Side-chain swaps in a minibinder against a RidA family protein

The target was a RidA family protein from Micromonospora craniellae. The site comprised the strand running from V87 to Q92, the neighbouring strand positions V58 to H63, T107 and V109, and a helical face including F70, Y73, A74, F77 and Q78.

Target sequence: MGYSRGIRVGNQIFVAGTTAIDANGKACAEDVGAQTDYVIRKIQATLRQLGGELHHVVSTVTHLTDLSYFDDYARMFQKYFGDITPVNTTVQAPLLRPDLLVEITATAVLVQSSDFTSSSTS

Starting binder, 68 residues: GRRVEVFYVDEENEDEVLERVRRALRETGADVFVIVRGLESLAEALEFARRFQRRAQEIAEEVRREAQ

Predicted starting complex, target first:
């Protein structure tokens, strides 16, 4: 899975398109619900490395390889984002590997930047 | 209790869908899903999805500021 999958610019964090590829280079599961769970956990980890949390996510773009997967994808998405209410745009699109069913790109906005003053050592 | 709001968007109804998104976020606090439809090519659908997402993000940020 290469190097950094996200960047921070000021109070915004951009998490690049994230799929369910595991440490072995394979999709973590065959079903879209399990893939969505894994994708969101990866996004959460990236956000935390950059000083954010899932509740900072304001919008996502989701590529689903088949729109018939929408209900299972959305149900899993709600488990993570239920009180956060991002706007989620879904489009049907192929992914680079046939075993990957879902890809999510996320944008987070940090409000109340006072958290940065506590991380300064000078 | 969480609601799901699902809207279908294309180039002809984009502004209408954005206003429905704004209302859903303000009034219900629902998870809002927008599905891109009606575009004949993948490239057009992806470009439209990116443009739409930027406009929808602006709305989500506005609504969050109003709630503070």
């Amino acid at each position: 899975m290469g190097y950094s999958r996200g960047i921070r610019v000021g109070n915004q964090i951009f998490v690049a398109g994230t799929t369910a590829i595991d440490a072995n280079g394979k999709a973590c599961a065959e079903d879209v619900g399990a893939q969505t769970d894994y994708v969101i956990r990866k996004i959460q980890a990236t956000l935390r490395q950059l000083g954010g949390e899932l509740h900072h996510v304001v919008s996502t773009v989701t590529h689903l390889t088949d729109l018939s997967y929408f209900d299972d994808y959305a149900r899993m998405f709600q488990k993570y984002f239920g009180d956060i209410t991002p706007v989620n745009t879904t489009v049907q699109a192929p992914l680079l590997r046939p075993d990957l069913l879902v890809e999510i790109t996320a944008t987070a906005v940090l409000v109340q930047s006072s958290d940065f003053t506590s991380s300064s050592t000078s | 209790g969480r609601r799901v709001e699902v809207f279908y968007v294309d180039e002809e109804n984009e502004d209408e869908v954005l206003e429905r998104v704004r209302r859903a976020l303000r009034e219900t606090g629902a998870d809002v899903f927008v599905i891109v439809r009606g575009l004949e090519s993948l490239a057009e659908a992806l470009e439209f999805a990116r443009r739409f997402q930027r406009r929808a993000q602006e709305i989500a940020e506005e609504v969050r500021r109003e709630a503070q």

No binder here was made or assayed; all structures and binding effects are predictions. Binder strand 2 paired with target N88 and T90 through backbone hydrogen bonds, while binder helix 2 lay across the target's sheet. Each mutant was compared with the baseline, the best design up to that point.

The first mutant carried L46->E and Q53->D in helix 2. Binder L46 had rested against target H63, and binder Q53 had hydrogen-bonded to target S59 and touched V61. Predicted affinity increased greatly. Both replacements kept those partners. Elsewhere, binder A60 reached target V58 and binder R64 bonded to the backbone of target H55, while binder Q57 lost its bond to target S59. A carboxylate may suit a histidine or serine neighbour, and the shorter aspartate may have let the helix settle, but neither swap was tested alone. Both entered the baseline.

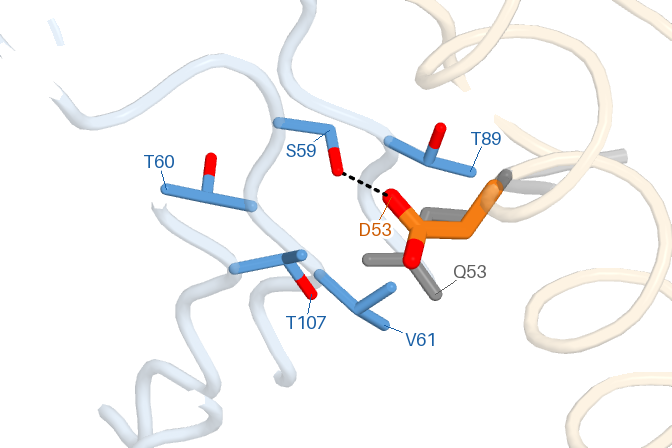
Q53->D near target S59, V61 and T107, with the old side chain gray, the new one orange and target residues blue. These views use one predicted model apiece and draw its polar contacts as dashes; the text counts only contacts that most of the models share.

V34->L in strand 2 was paired with E61->K in helix 2. Binder V34 had made backbone bonds to target N88 and T90, and binder E61 had touched target V109. This mutant was predicted to bind more weakly. Those contacts survived, but binder F52 lost touch with target T89. Leucine favours strands less than valine and may have crowded the space beneath the helix, although the lysine could also have contributed.

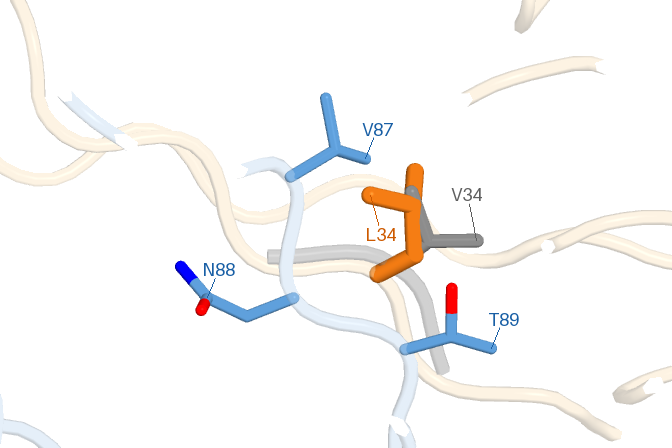
V34->L beside target V87, N88 and T89.

The next swaps were V32->K and Q57->D. Binder V32 had paired with the backbone of target N88, and Q57 in helix 2 had lain against target V58 and T107. Predicted affinity fell sharply, and no reliable binding mode emerged. Both swaps put charge near target valines, where shedding water would probably be costly.

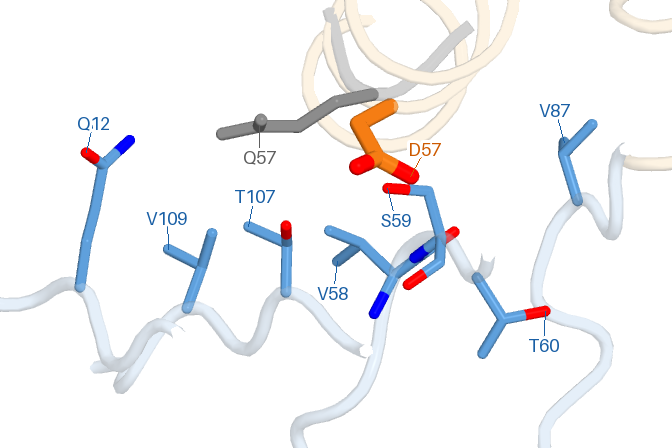
Q57->D overlaid on the baseline pose, near target V58, S59 and T107.

A60->V and E61->M altered adjacent helix 2 residues, which had touched target V58 and V109, respectively. The mutant outperformed the baseline in silico. Binder V60 now spanned target V58 and V87, and binder M61 stayed on target V109. Binder Q57 regained its bond to target S59, although binder V21 and L25 lost contact with target V87. Greater nonpolar coverage of these valines plausibly explained the gain. Both swaps were carried forward.

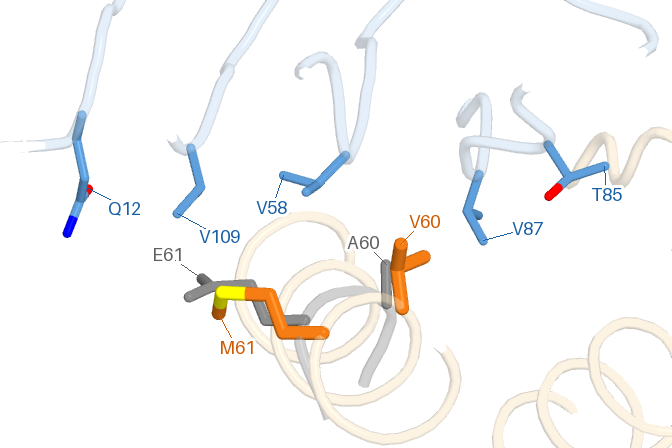
A60->V and E61->M near target V58, V87 and V109.

In strand 2, D31->A was combined with F33->R. Binder D31 had hydrogen-bonded to target Q78, and binder F33 had nestled among target F70, Y73, A74, F77 and N88. Predicted binding was far weaker, and the complex could not be modelled with confidence. Placing a charge in the aromatic pocket was a likely cause, perhaps compounded by removal of the aspartate.

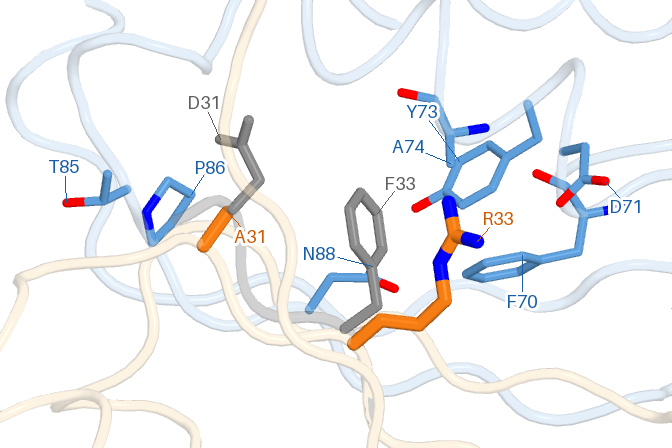
F33->R and D31->A overlaid on the baseline pose, near target F70, Y73, A74 and N88.

Another mutant combined A49->K and V60->L in helix 2. Binder A49 had only grazed target V61, T89 and V91, whereas binder V60 had sat against target V58 and V87. It underperformed badly in silico and gave no dependable pose. Lysine may have been too long and too polar for the space over the sheet, and the effect of leucine could not be separated from this.

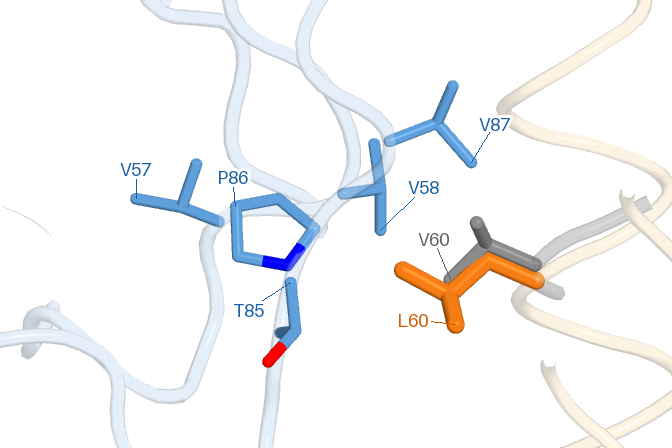
V60->L near target V58, T85 and V87.

F33->R was then paired with D53->E. Binder F33 had occupied the aromatic pocket, and binder D53 had bonded to target S59 beside V61. Predicted affinity decreased steeply. The arginine bonded to the backbone of target A74 but lacked the contact with target Y73, and binder D31 let go of target Q78. The glutamate added a bond to target T107. The new hydrogen bonds apparently did not repay the cost of burying a charge or lengthening residue 53.

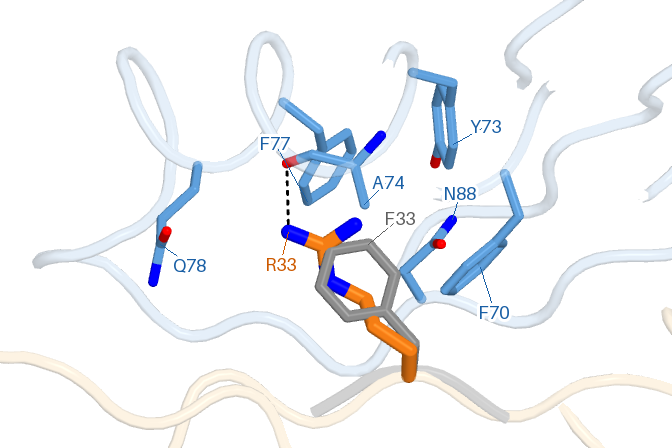
F33->R among target F70, Y73, A74 and F77.

R2->H and A30->T changed the binder's loops. R2 had formed a salt bridge with target D83 and hydrogen bonds to target Q78 and G82, while binder A30 had brushed target T85. Predicted affinity was essentially unchanged, and the baseline stood. The histidine retained only contact with target G82, the threonine stayed marginal, and binder L25 returned to target V87. The salt bridge thus seemed dispensable, perhaps because water competes for such peripheral charges.

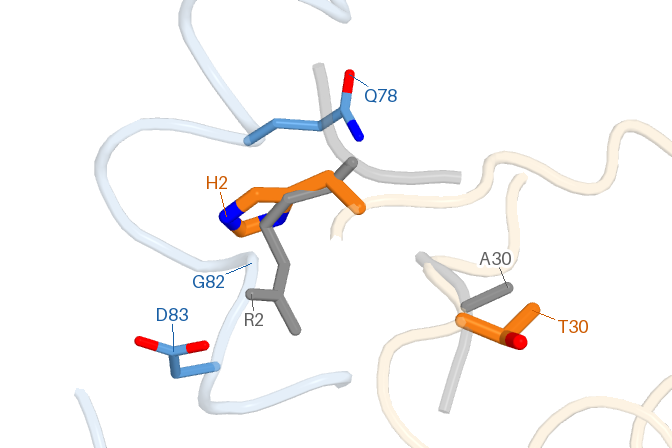
R2->H and A30->T, with target Q78, G82 and D83.

L25->R in helix 1 accompanied A49->K in helix 2. Binder L25 had been in faint contact with target T85 and V87, and binder A49 with target V61, T89 and V91. The mutant was predicted to bind much more weakly, with no credible docked arrangement. The recurrence with lysine suggested little room at position 49, although arginine could also have disturbed the binder's fold.

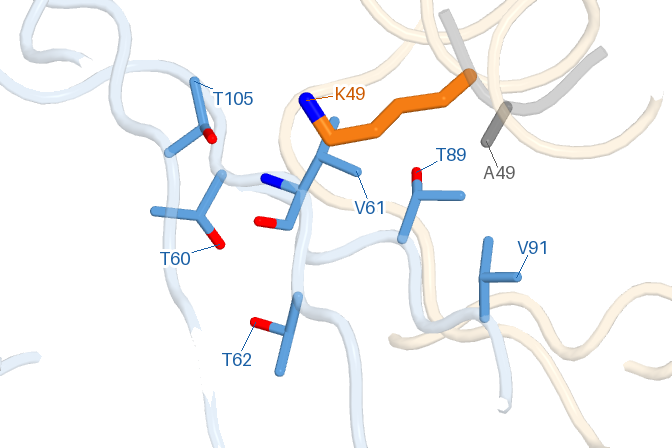
A49->K overlaid on the baseline pose, near target V61, T89 and V91.

The swaps A30->L and V32->S lay at the start of strand 2. Binder A30 had skimmed target T85, and binder V32 had by now been resting on target V87 while pairing with N88. A large decrease in predicted affinity followed, and the binder's placement became uncertain. As with lysine earlier, a polar residue at 32 may have weakened the nonpolar support for the paired strands, though the leucine remained a possible cause.

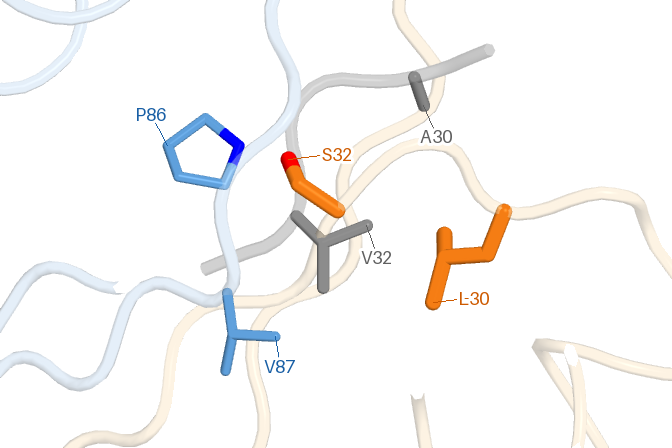
V32->S and A30->L near target P86 and V87.

F33->Y was tried with R64->M. Binder F33 had filled the aromatic pocket, and R64 in helix 2 had bonded to the backbone of target H55, V57 and I84. The pair underperformed in silico. Tyrosine kept the pocket contacts and added a bond to the backbone of target A74, but methionine merely grazed target V58. Loss of the arginine's hydrogen bonds, which methionine cannot supply, was the more evident explanation.

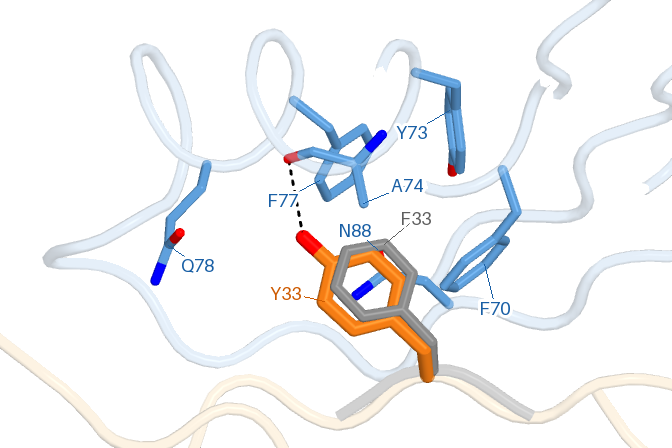
F33->Y among target F70, Y73, A74 and F77.

The following mutant carried F33->H and L42->H. Binder F33 had sat in the same pocket, and L42 in helix 2 had covered target A93 and P94. It performed about as well as the baseline in silico and was not retained. Binder H33 kept the aromatic neighbours and bonded to target N88 but lost A74, while binder H42 touched only target P94. Binder V21 and L25 regained target V87, and binder D31 lost its bond to target Q78. A smaller flat ring therefore appeared acceptable in the pocket, with gains possibly offsetting losses.

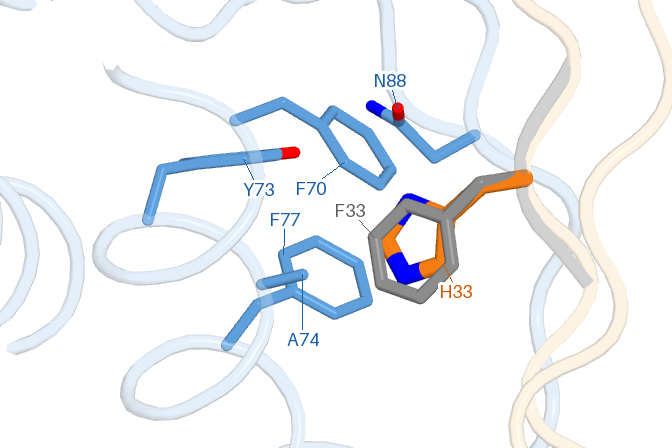
F33->H among target F70, Y73, F77 and N88.

D31->Y was combined with A45->E in helix 2. Binder D31 had bonded to target Q78, and binder A45 had scarcely reached target V91. Predicted affinity held roughly steady, leaving the baseline in place. The tyrosine spread over target Q78, F81, G82 and T85 and bonded to the G82 backbone, while the glutamate remained peripheral. Binder R2 moved from target G82 to T85, so the ring may partly have replaced existing contact.

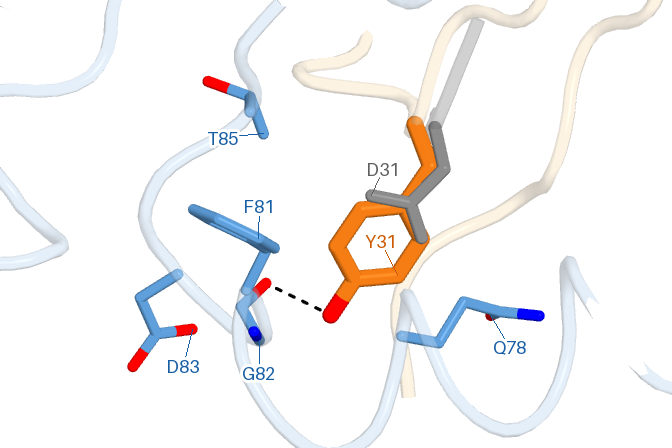
D31->Y near target Q78, F81, G82 and T85.

A24->V in helix 1 came with D31->Q. Binder A24 had made no lasting target contact, and binder D31 had engaged target Q78. This mutant was predicted to bind more tightly. The glutamine lay against target F77 and bonded to the backbone of target P86, while the valine stayed off the interface. Unlike aspartate, a neutral amide can donate a hydrogen bond to a backbone carbonyl, which may have helped, as might better packing within the binder from valine. Both swaps joined the baseline.

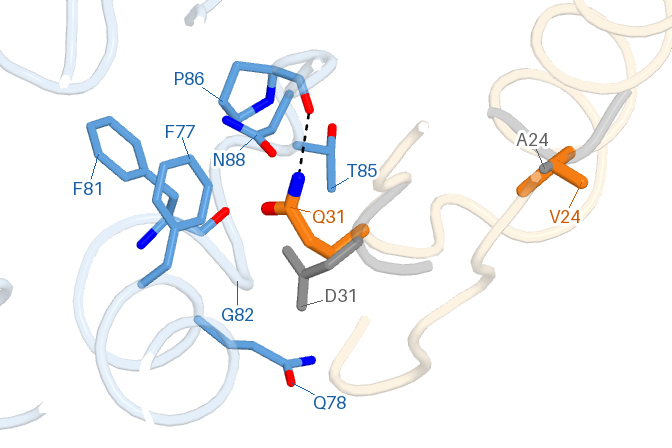
D31->Q and A24->V, with target F77, Q78 and P86.

Strand 2 next received F33->W and V36->T. Binder F33 had occupied the aromatic pocket, and binder V36 had paired with target T90 and touched V91. Predicted affinity decreased. Tryptophan kept the pocket contacts, but threonine lost target V91. Binder Q31 shifted from target F77 and P86 to the backbone of F81 and I84, and binder R64 lost its bond to target I84. The larger ring may have displaced its neighbours, or the hydroxyl may have suited a valine partner poorly.

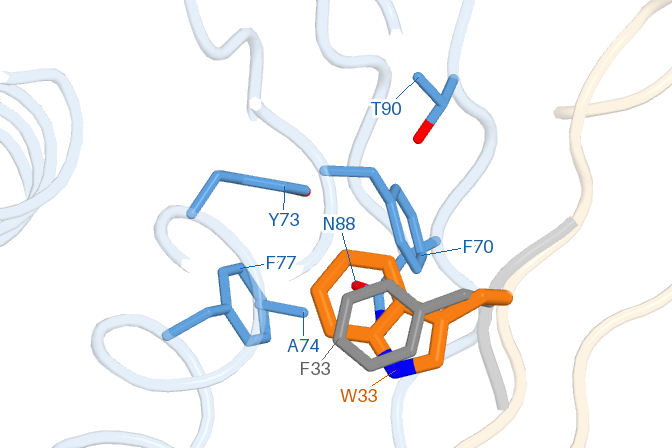
F33->W among target F70, Y73, F77 and N88.

F33->P and L42->S replaced the binder residues in the aromatic pocket and against target A93 and P94, respectively. The modelled interaction was far weaker, and no trustworthy complex was obtained. Proline removes the aromatic ring and tends to distort a strand, while serine offers little nonpolar surface, so either could have been responsible.

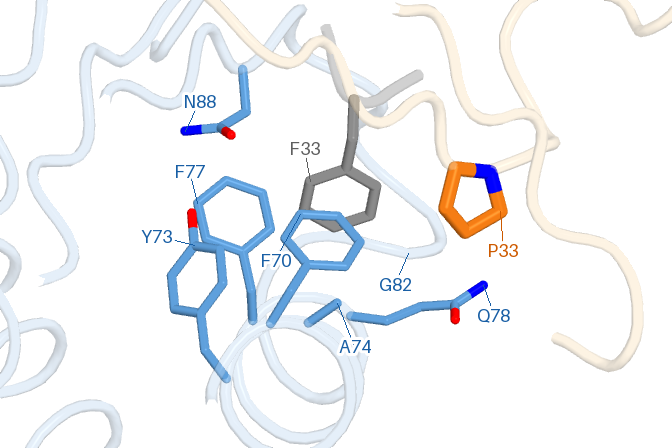
F33->P overlaid on the baseline pose, near target F70, Y73 and F77.

In helix 2, D53->Q was paired with Q57->F. Binder D53 had bonded to target S59, and binder Q57 had bonded to target S59 and T107 while touching V58. The mutant fell behind the baseline in silico. Glutamine at 53 kept its bond. Phenylalanine covered target V58, T107 and V109 without hydrogen bonding, and binder R64 lost its bond to target H55. The hydroxyl-bearing patch may prefer a polar partner at 57, but the reversion at 53 may also have undone part of the earlier gain.

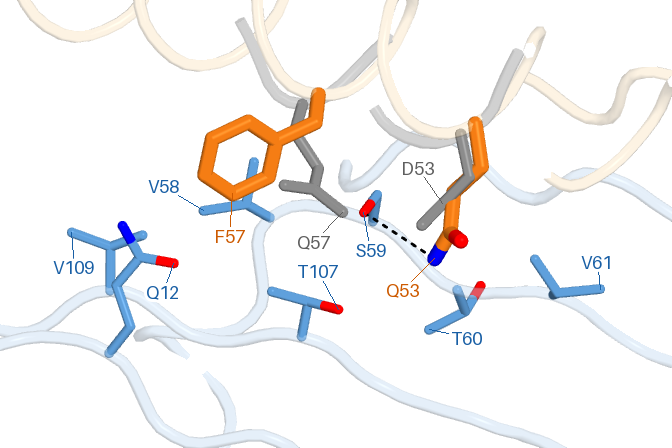
D53->Q and Q57->F near target V58, S59, T107 and V109.

A49->L and D53->E both enlarged helix 2 side chains. Binder A49 had lightly touched target V61, T89 and V91, and binder D53 had bonded to target S59. Predicted affinity dropped substantially. Leucine pressed on target T89 and V91 and glutamate kept the S59 bond, but binder E46 lost target H63 and binder V32 lost target V87. The added bulk probably propped the helix away from the sheet, consistent with the other mutants carrying lysine at 49 or glutamate at 53.

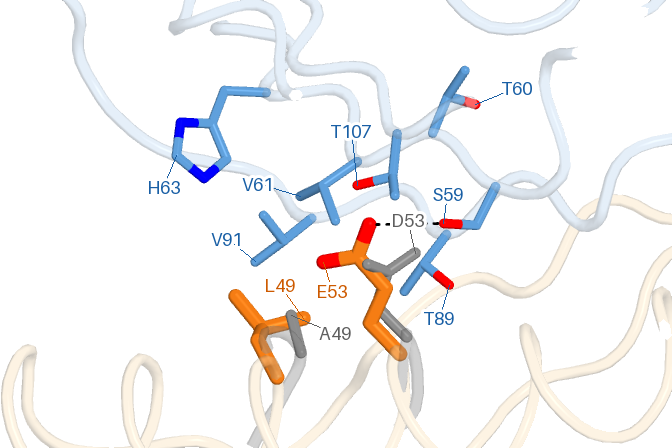
D53->E and A49->L near target S59, V61, T89 and V91.

Q57->S and R64->A shortened helix 2 side chains. Binder Q57 had bonded to target S59 and T107, and binder R64 to the backbone of target H55, V57 and I84. This mutant was predicted to bind far more weakly. Serine touched only target V58, and alanine made no persistent contact. Neither seemed able to reach the former hydrogen-bond partners, leaving this end of the helix poorly anchored.

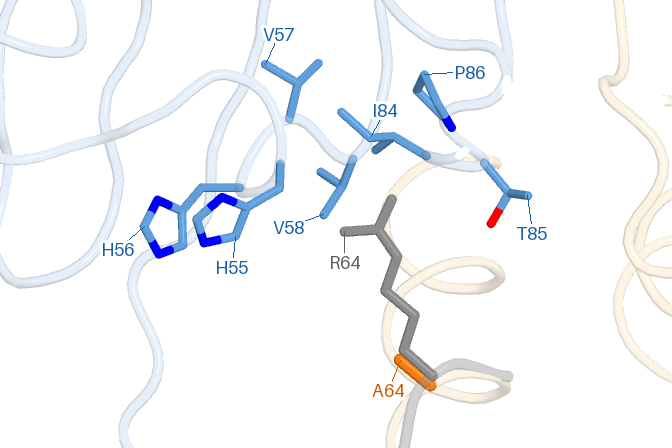
R64->A near target H55, V57 and I84.

The best design carried A24->V, D31->Q, L46->E, Q53->D, A60->V and E61->M. It far outperformed the starting binder in silico, and its interface was modelled with confidence.

Final sequence: GRRVEVFYVDEENEDEVLERVRRVLRETGAQVFVIVRGLESLAEAEEFARRFDRRAQEIVMEVRREAQ

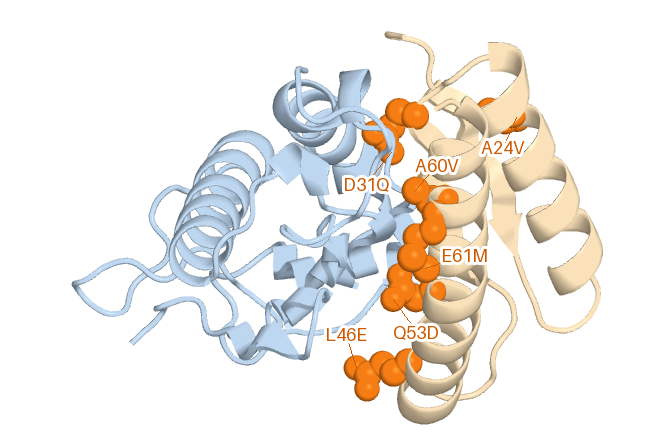
The final complex, with the target pale blue, the binder pale orange and side chains that differ from the start as orange spheres.

Overall, the predictions favoured a binder strand paired with target N88 and T90, with valines at binder positions 32, 34 and 36. Binder position 33 suited a modest aromatic ring, phenylalanine or possibly histidine, among target F70, Y73 and F77, and position 31 suited a neutral amide reaching target P86. Along helix 2, the favoured arrangement was E46 by target H63, a small residue at 49, a short acid at 53 and glutamine at 57 for target S59 and T107, nonpolar residues at 60 and 61 over target V58, V87 and V109, and arginine at 64 for the target backbone. Because swaps came in pairs, these individual preferences remained inferences. The predictions argued against polar residues at binder position 32, arginine or proline at 33, added bulk at 49 and 53, and loss of the hydrogen-bonding side chains at 57 and 64.